# Reshaping a helical minibinder against a CoA-binding protein

A tyrosine, with its broad ring and polar hydroxyl tip, stood out from a helix at the chosen site on the CoA-binding protein of a Leptospiraceae bacterium. Around it lay nonpolar loop residues and several charged side chains. A 63-residue minibinder met this surface with its first and third helices.

Target sequence: MENVVLEKLKKKDLKIFLIGATNDKTKYGNTIYRDLKSKNIEVYGINPKATTIENDKAYHTIHEPNVKPDILNFVVPPKIGIEIIRDAINSGFDNFWLQPGAESEEIISLLEANKKNYLAHSCVMVQTR

Starting binder: MSEELKKILEEAHKFVKEKYEDKNKELVKIIDKVKNELVNDSSYSDKDVEIFIEVLFMLLLQQ

Structure prediction before any mutation:
């Protein structure tokens, strides 16, 4: 249990940016959003096309919330996620959680080259139960 | 398995089934069989269930 990103789950007042949160109840990002909210985790839904998610304020970019997250959690395909990850790296975000299917060799190489902390192949709903 | 893990499994399975039922009937039959075995056979560990959940979520994110 030495993964830096996973250890953040122990933090009081844990703040998670969920990249790919959505109102579409058939999508993984909606399920994760609702699950984290039900656990009283401070989750910020990031979606370029939504101003609200589950009647909560949502944000178009990782820059709009006026808080520093403990974790950026990605629930988007790698082709979408990689550009947001480049932006996050250049903006000094440090802790990346790639939901199963959100990772790629390119994303992992990028995070490693920039010495960022990451967790892949793990579902946040499972790890927070 | 825990009730929380079972709920995650059931929801993930439902979404994958809905996504693929008209695209790949053989995949749907496989995921149905595996899910039922994991639910009904107590010899599977929570880790076995977690691995299958990861596979299901990977299928959901594919285009």
């Amino acid at each position: 249990m030495e993964n830096v990103v996973l250890e953040k789950l122990k933090k009081k007042d844990l703040k998670i940016f969920l990249i790919g949160a959505t109102n579409d109840k058939t999508k993984y990002g909606n399920t994760i959003y609702r699950d984290l909210k039900s656990k009283n985790i401070e989750v910020y839904g990031i979606n370029p096309k939504a101003t609200t998610i589950e009647n909560d304020k949502a944000y178009h970019t990782i820059h709009e919330p006026n808080v520093k997250p403990d974790i950026l959690n990605f629930v988007v395909p790698p082709k979408i996620g990689i550009e947001i990850i480049r932006d996050a790296i250049n903006s000094g975000f440090d802790n990346f959680w790639l939901q199963p299917g959100a990772e790629s060799e390119e994303i992992i190489s990028l995070l490693e080259a920039n010495k960022k902390n990451y967790l892949a192949h793990s579902c946040v709903m499972v790890q927070t139960r | 398995m825990s009730e929380e893990l079972k709920k995650i499994l059931e929801e993930a399975h439902k979404f994958v089934k809905e996504k693929y039922e008209d695209k790949n009937k053989e995949l749907v039959k496989i995921i149905d069989k595996v899910k039922n075995e994991l639910v009904n056979d107590s010899s599977y560990s929570d880790k076995d269930v977690e691995i299958f959940i990861e596979v299901l979520f990977m299928l959901l994110l594919q285009q």

All structures and binding effects below came from computing and evaluating modelled interfaces, and none was measured. Each mutant was made from, and compared with, the best design up to that point, called the reference.

## 1. Position 46

With tryptophan in place of the binder's Asp46, the mutant was predicted to bind far worse. Asp46, on helix 3, had formed a salt bridge with the target's Arg129. The mutant could not be placed reliably on the target, so the cause could only be inferred: perhaps the lost charge, perhaps the ring's bulk.

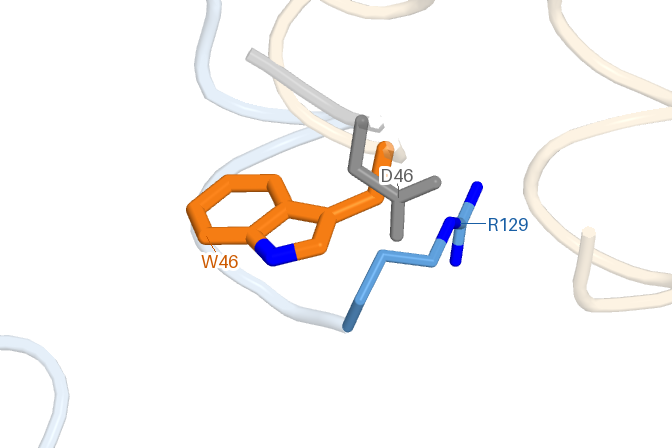
Tryptophan in place of Asp46 near target Arg129, with the old side chain gray, the new one orange and target residues blue. Dashes in these pictures mark polar contacts in a single prediction; the text follows the consensus of the predictions, so the two can differ.

## 2. Position 8

Valine in place of the binder's Ile8 was predicted to make binding far worse. From helix 1, isoleucine had rested against the target's Met125 and Val126, and the mutant found no dependable position. Valine is only one carbon smaller, which suggested that this nonpolar patch needed the full reach of isoleucine.

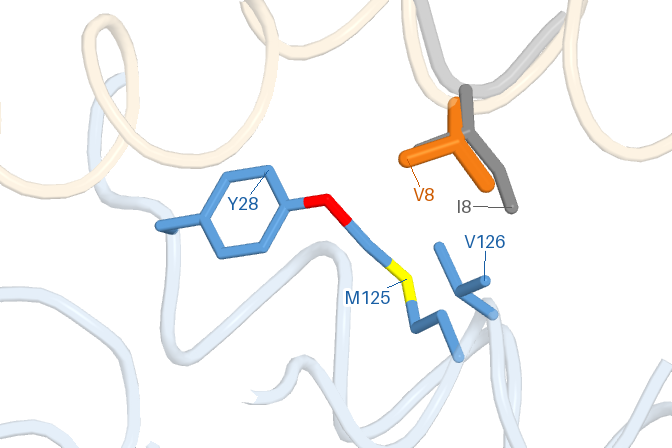
Valine in place of Ile8, with target Tyr28, Met125 and Val126.

## 3. Positions 4 and 15

A mutant with arginine in place of both Glu4 and Phe15, on binder helix 1, was predicted to bind worse. Glu4 had paired with the target's Lys39 and lain against Arg129, though close to the like-charged Asp35; Phe15 had touched target Thr26. The new arrangement was uncertain. Charge reversal beside Lys39 and Arg129 was a plausible cost, but neither swap was isolated.

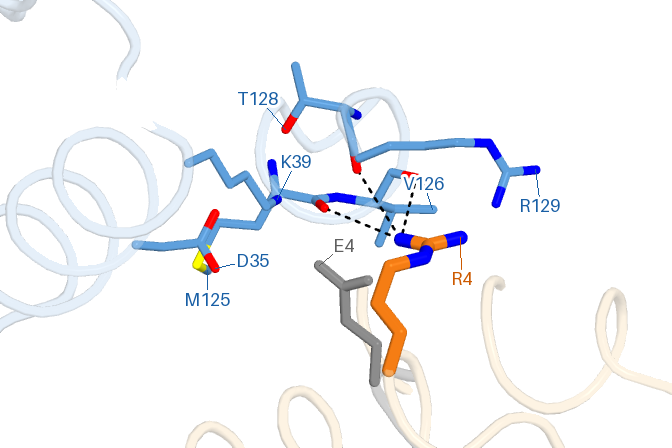
Arginine in place of Glu4, with target Asp35, Lys39 and Arg129.

## 4. Positions 4 and 54

Leucine in place of both Glu4 and Glu54 of the binder gave far worse predicted binding. Leucine could not keep Glu4's salt bridge to target Lys39, while Glu54, on helix 3, had leaned on target Pro100. With no trustworthy model of the complex, the loss could not be divided between them.

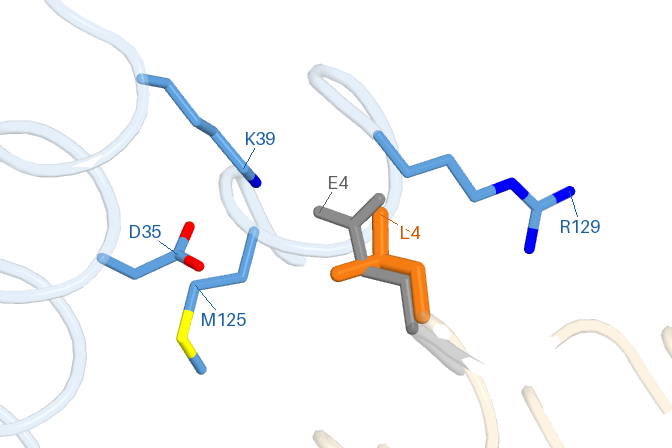
Leucine in place of Glu4, with target Asp35, Lys39, Met125 and Arg129.

## 5. Positions 4 and 57

Given tyrosine in place of Glu4 and arginine in place of Phe57, the binder was predicted to bind far worse. Its placement was again unresolved. Phe57, on helix 3, had sat among the target's Tyr28, Cys123 and Met125, probably poor surroundings for a charge, but the bridge to Lys39 was removed too.

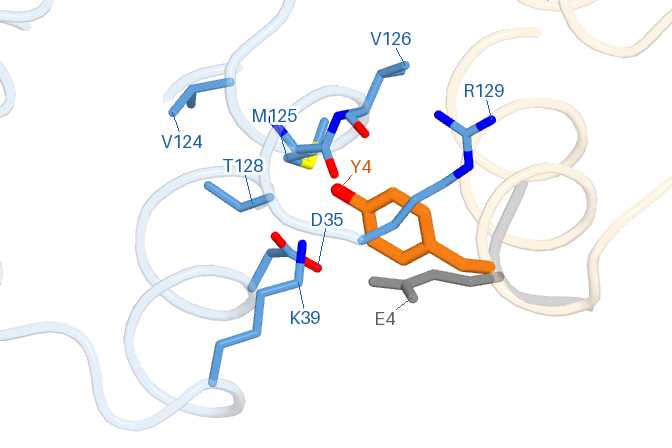
Tyrosine in place of Glu4, laid onto the earlier design's pose, with target Asp35, Lys39 and Arg129.

## 6. Positions 8 and 58

Predicted binding was far worse with tryptophan in place of the binder's Ile8 and isoleucine in place of Met58. Ile8 had fitted against target Met125 and Val126, and Met58 against target Pro100 and Gly101. No convincing complex emerged. Either a large ring or a stiffer, branched side chain might have spoiled the close fit.

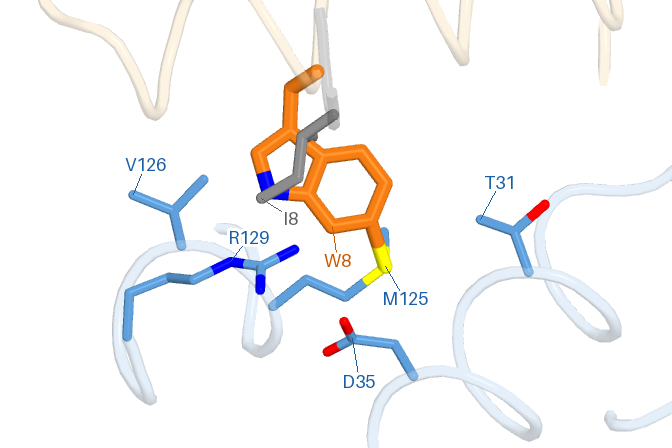
Tryptophan in place of Ile8, with target Thr31, Asp35, Met125 and Val126.

## 7. Position 3

Lysine in place of the binder's Glu3 left predicted binding about the same. Neither residue, near the start of helix 1, kept in contact with the target. Binder Glu11 lost its packing against target Thr31 and its salt bridge with Arg34, at no evident cost. The swap was not kept.

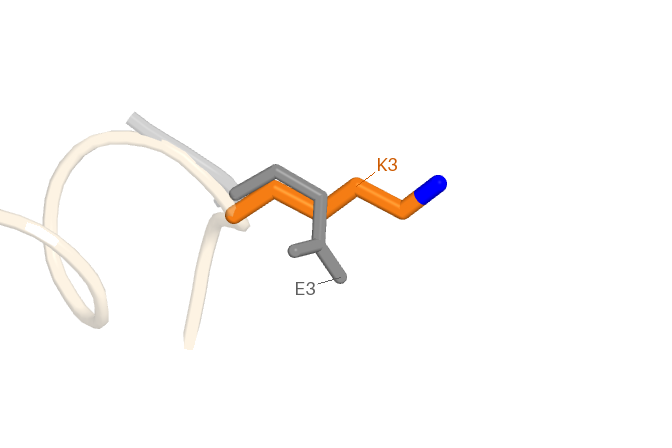
Lysine in place of Glu3, with no target residue close enough to be drawn.

## 8. Positions 15 and 61

The binder with tyrosine in place of Phe15 and phenylalanine in place of Leu61 was predicted to bind far worse. Phe15 had touched target Thr26, and Leu61, late in helix 3, had nestled among target Tyr28, Val75, Gly101 and Ala102. The mutant had no settled orientation. Crowding at position 61 seemed plausible, although the new hydroxyl at 15 could have contributed.

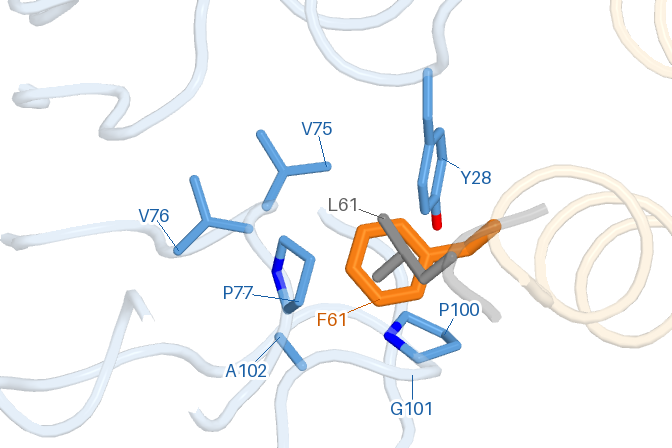
Phenylalanine in place of Leu61, with target Tyr28, Val75, Gly101 and Ala102.

## 9. Position 11

Asparagine in place of the binder's Glu11 made no clear difference to predicted binding. Glutamate, on helix 1, had hydrogen-bonded to and rested on target Thr31 and formed a salt bridge with Arg34. The shorter, neutral asparagine only grazed Thr31. Those polar contacts apparently contributed little, perhaps because water competes for them. The starting design remained the reference.

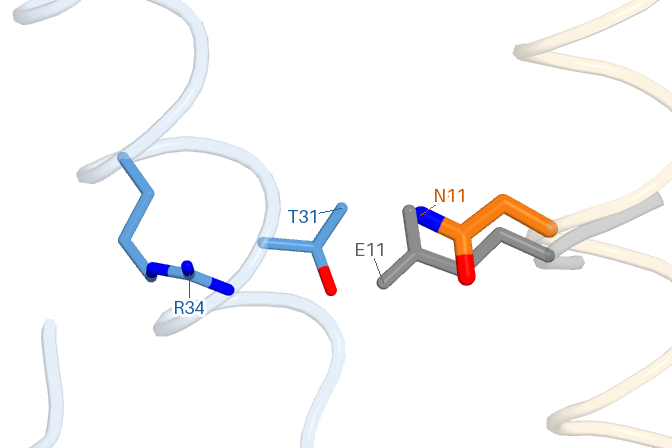
Asparagine in place of Glu11, with target Thr31 and Arg34.

## 10. Position 57

With methionine in place of the binder's Phe57, the mutant was predicted to bind far better. Methionine kept the contacts with target Tyr28 and Cys123, gave up Met125, and reached Gln99 and Pro100. Binder Glu54 also came to rest against target His121. A flexible nonpolar chain probably followed this surface more closely than a rigid ring. This mutant became the reference.

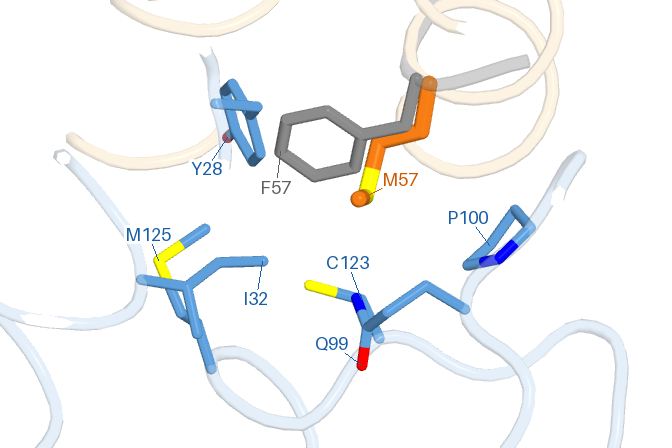
Methionine in place of Phe57, with target Tyr28, Gln99, Pro100, Cys123 and Met125.

## 11. Positions 54 and 57

Phenylalanine in place of the binder's Glu54, together with proline in place of Met57, made predicted binding far worse. Glu54 had lain against target Pro100 and His121, and Met57 had spanned from Tyr28 to Pro100. No reliable complex was obtained. Proline lacks the backbone hydrogen that a helix needs and may have distorted helix 3, though the phenylalanine could not be ruled out.

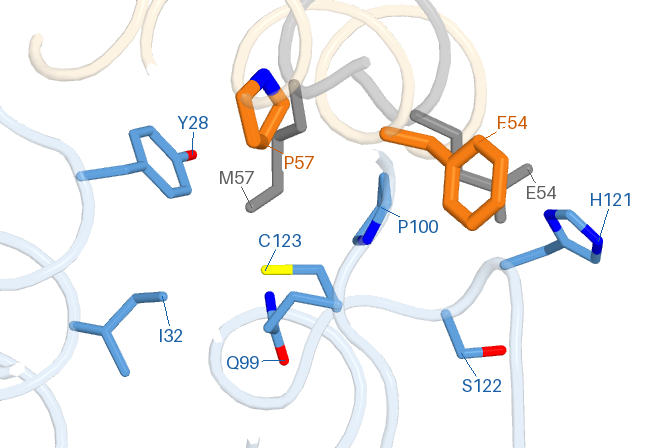
Proline in place of Met57 and phenylalanine in place of Glu54, with target Tyr28, Pro100, His121 and Cys123.

## 12. Positions 2 and 15

A binder carrying glutamate in place of Ser2 and glutamine in place of Phe15 was predicted to bind better. Ser2, in the loop before helix 1, had hardly reached target Arg129; glutamate lay along it and formed a salt bridge. Gln15 traded the ring's packing on target Thr26 and Tyr28 for a hydrogen bond to Thr31, while binder Glu11 lost its contacts with Thr31 and Arg34. Either new interaction could have helped, and both swaps entered the reference.

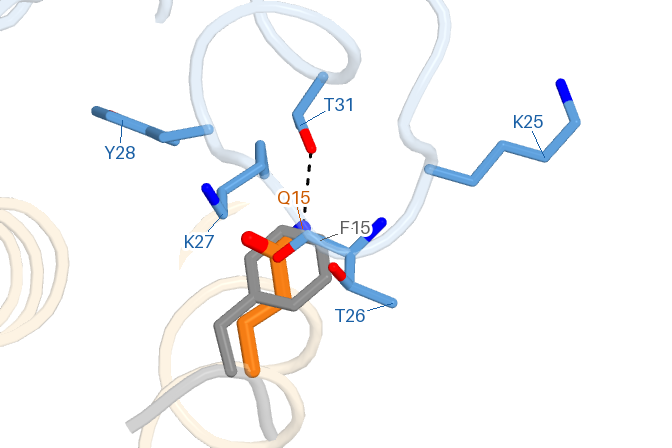
Glutamine in place of Phe15, with target Thr26, Tyr28 and Thr31.

## 13. Positions 15 and 53

Predicted binding was essentially unchanged by lysine in place of the binder's Gln15 and histidine in place of Ile53. Lys15 gave up the hydrogen bond to target Thr31, made one to the backbone of Lys25, and lay across Thr26 and Tyr28. On helix 3, Ile53 had touched target Val126, whereas histidine hydrogen-bonded to Tyr28 and pressed against it and Cys123. Binder Met57 regained a contact with target Gln99. Gains and losses may have cancelled, and neither swap was kept.

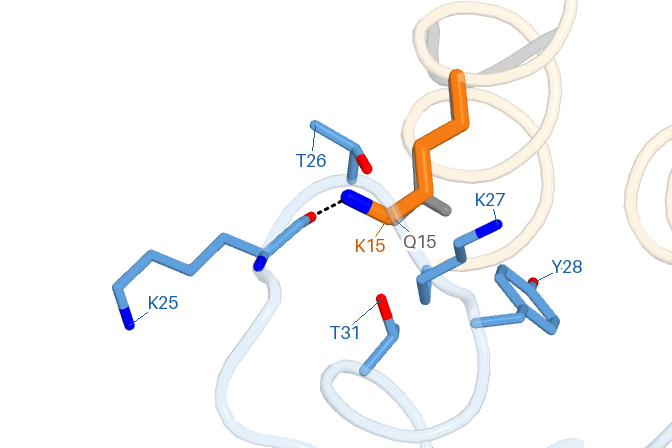
Lysine in place of Gln15, with target Lys25, Thr26, Tyr28 and Thr31.

## 14. Position 61

Lysine in place of the binder's Leu61 was predicted to leave binding far worse. Leucine had filled a nook formed by target Val75, Val76, Gly101 and Ala102, and the mutant's position became uncertain. These residues offered no opposite charge, so burying lysine there was probably costly.

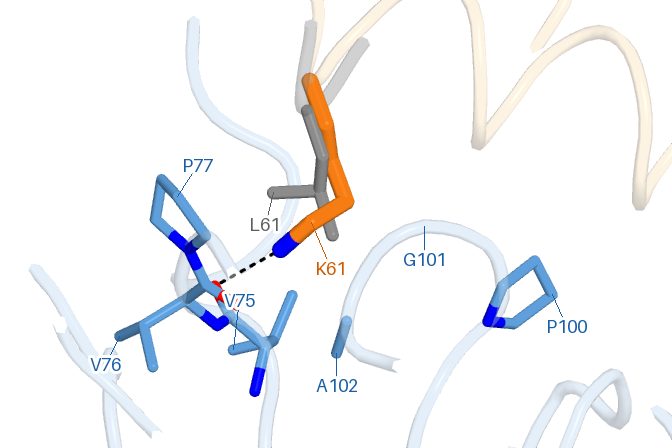
Lysine in place of Leu61, with target Val75, Val76, Gly101 and Ala102.

## 15. Positions 15 and 18

With leucine in place of Gln15 and histidine in place of Glu18, the binder was predicted to bind better. Leu15 exchanged the hydrogen bond to target Thr31 for packing against Thr26 and Tyr28. One turn along helix 1, His18 reached Thr26, where glutamate had made no lasting contact. Binder Glu11 recovered its hydrogen bond and packing with Thr31, and Met57 again touched target Gln99. Fuller coverage around Thr26 may have explained the gain, and the pair was carried into the reference.

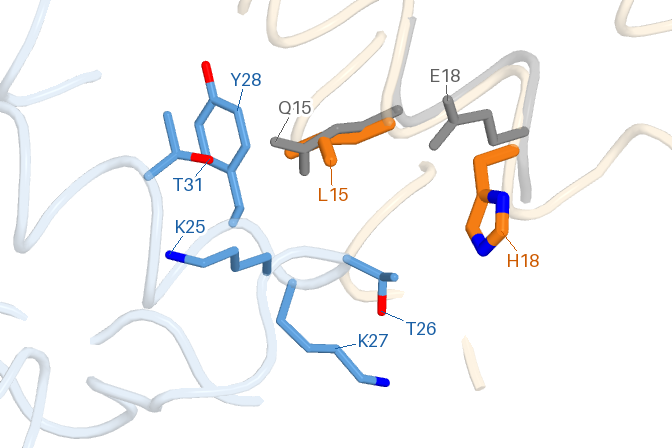
Leucine in place of Gln15 and histidine in place of Glu18, with target Thr26, Tyr28 and Thr31.

## 16. Positions 60 and 61

Glycine in place of the binder's Leu60 and isoleucine in place of Leu61 yielded about the same predicted binding. Glycine lost most of Leu60's contact with target Tyr28. Ile61 kept target Val75 and Gly101, exchanging Val76 and Ala102 for Pro77. The backbones of binder Ala12 and Leu56 gained hydrogen bonds to Tyr28, and Leu15 reached target Lys27, possibly making up for the lost packing. The reference was retained.

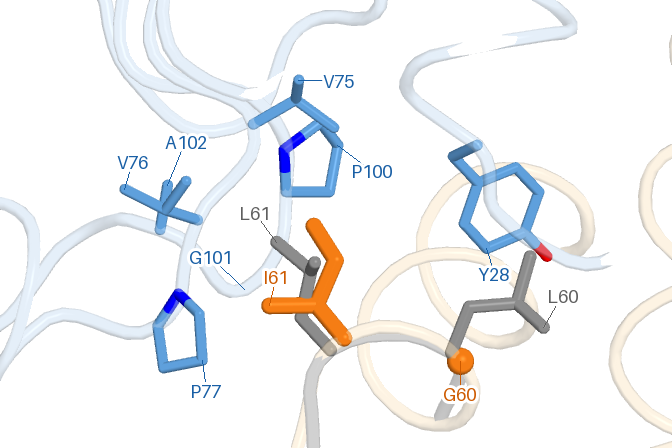
Isoleucine in place of Leu61 and glycine in place of Leu60, with target Tyr28, Val75, Pro77 and Gly101.

## 17. Position 54

The mutant with arginine in place of the binder's Glu54 was predicted to bind about as well as the reference. Both side chains rested on target Pro100 and His121, suggesting that a long polar chain mattered more here than the sign of its charge. The swap was not adopted.

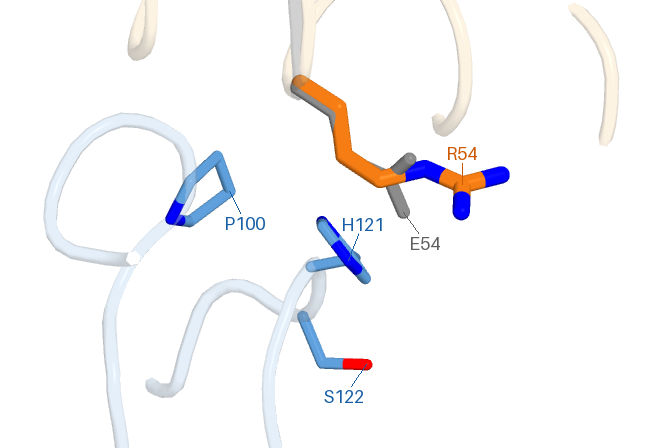
Arginine in place of Glu54, with target Pro100, His121 and Ser122.

## What the predictions favor

The best design was mutant 15, which differed from the start by Glu2, Leu15, His18 and Met57. It had a confidently modelled interface and was predicted to bind far better than the starting binder.

Final binder: MEEELKKILEEAHKLVKHKYEDKNKELVKIIDKVKNELVNDSSYSDKDVEIFIEVLMMLLLQQ

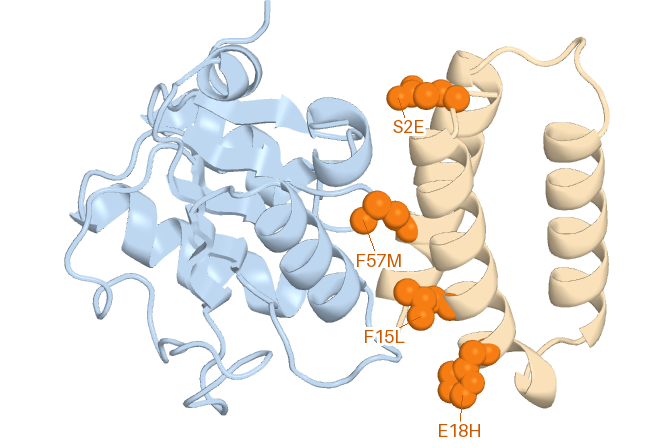
The final complex, with the target pale blue, the binder pale orange and side chains that differ from the start as orange spheres.

The predictions favored a closely fitted nonpolar core. On the binder, that meant flexible methionine at 57 between target Tyr28 and Pro100, isoleucine at 8 against Met125 and Val126, and leucine or isoleucine at 61 by Val75 and Gly101. Binder Leu5 and Met58 extended this core, while Leu15 and His18, favored as a pair, covered target Thr26.

At the edge, the predictions favored acidic binder residues facing the target's Arg129 and Lys39. Glu2, Glu4 and Glu50 made the final salt bridges, though none was tested alone. Positions 3, 11 and 54 each tolerated another polar residue.

The clearest swaps to avoid were valine at 8, lysine at 61 and tryptophan at 46. Replacing Glu4, adding rings at 8, 54 or 61, and putting arginine or proline at 57 also accompanied worse predicted binding, but only in combination with other swaps.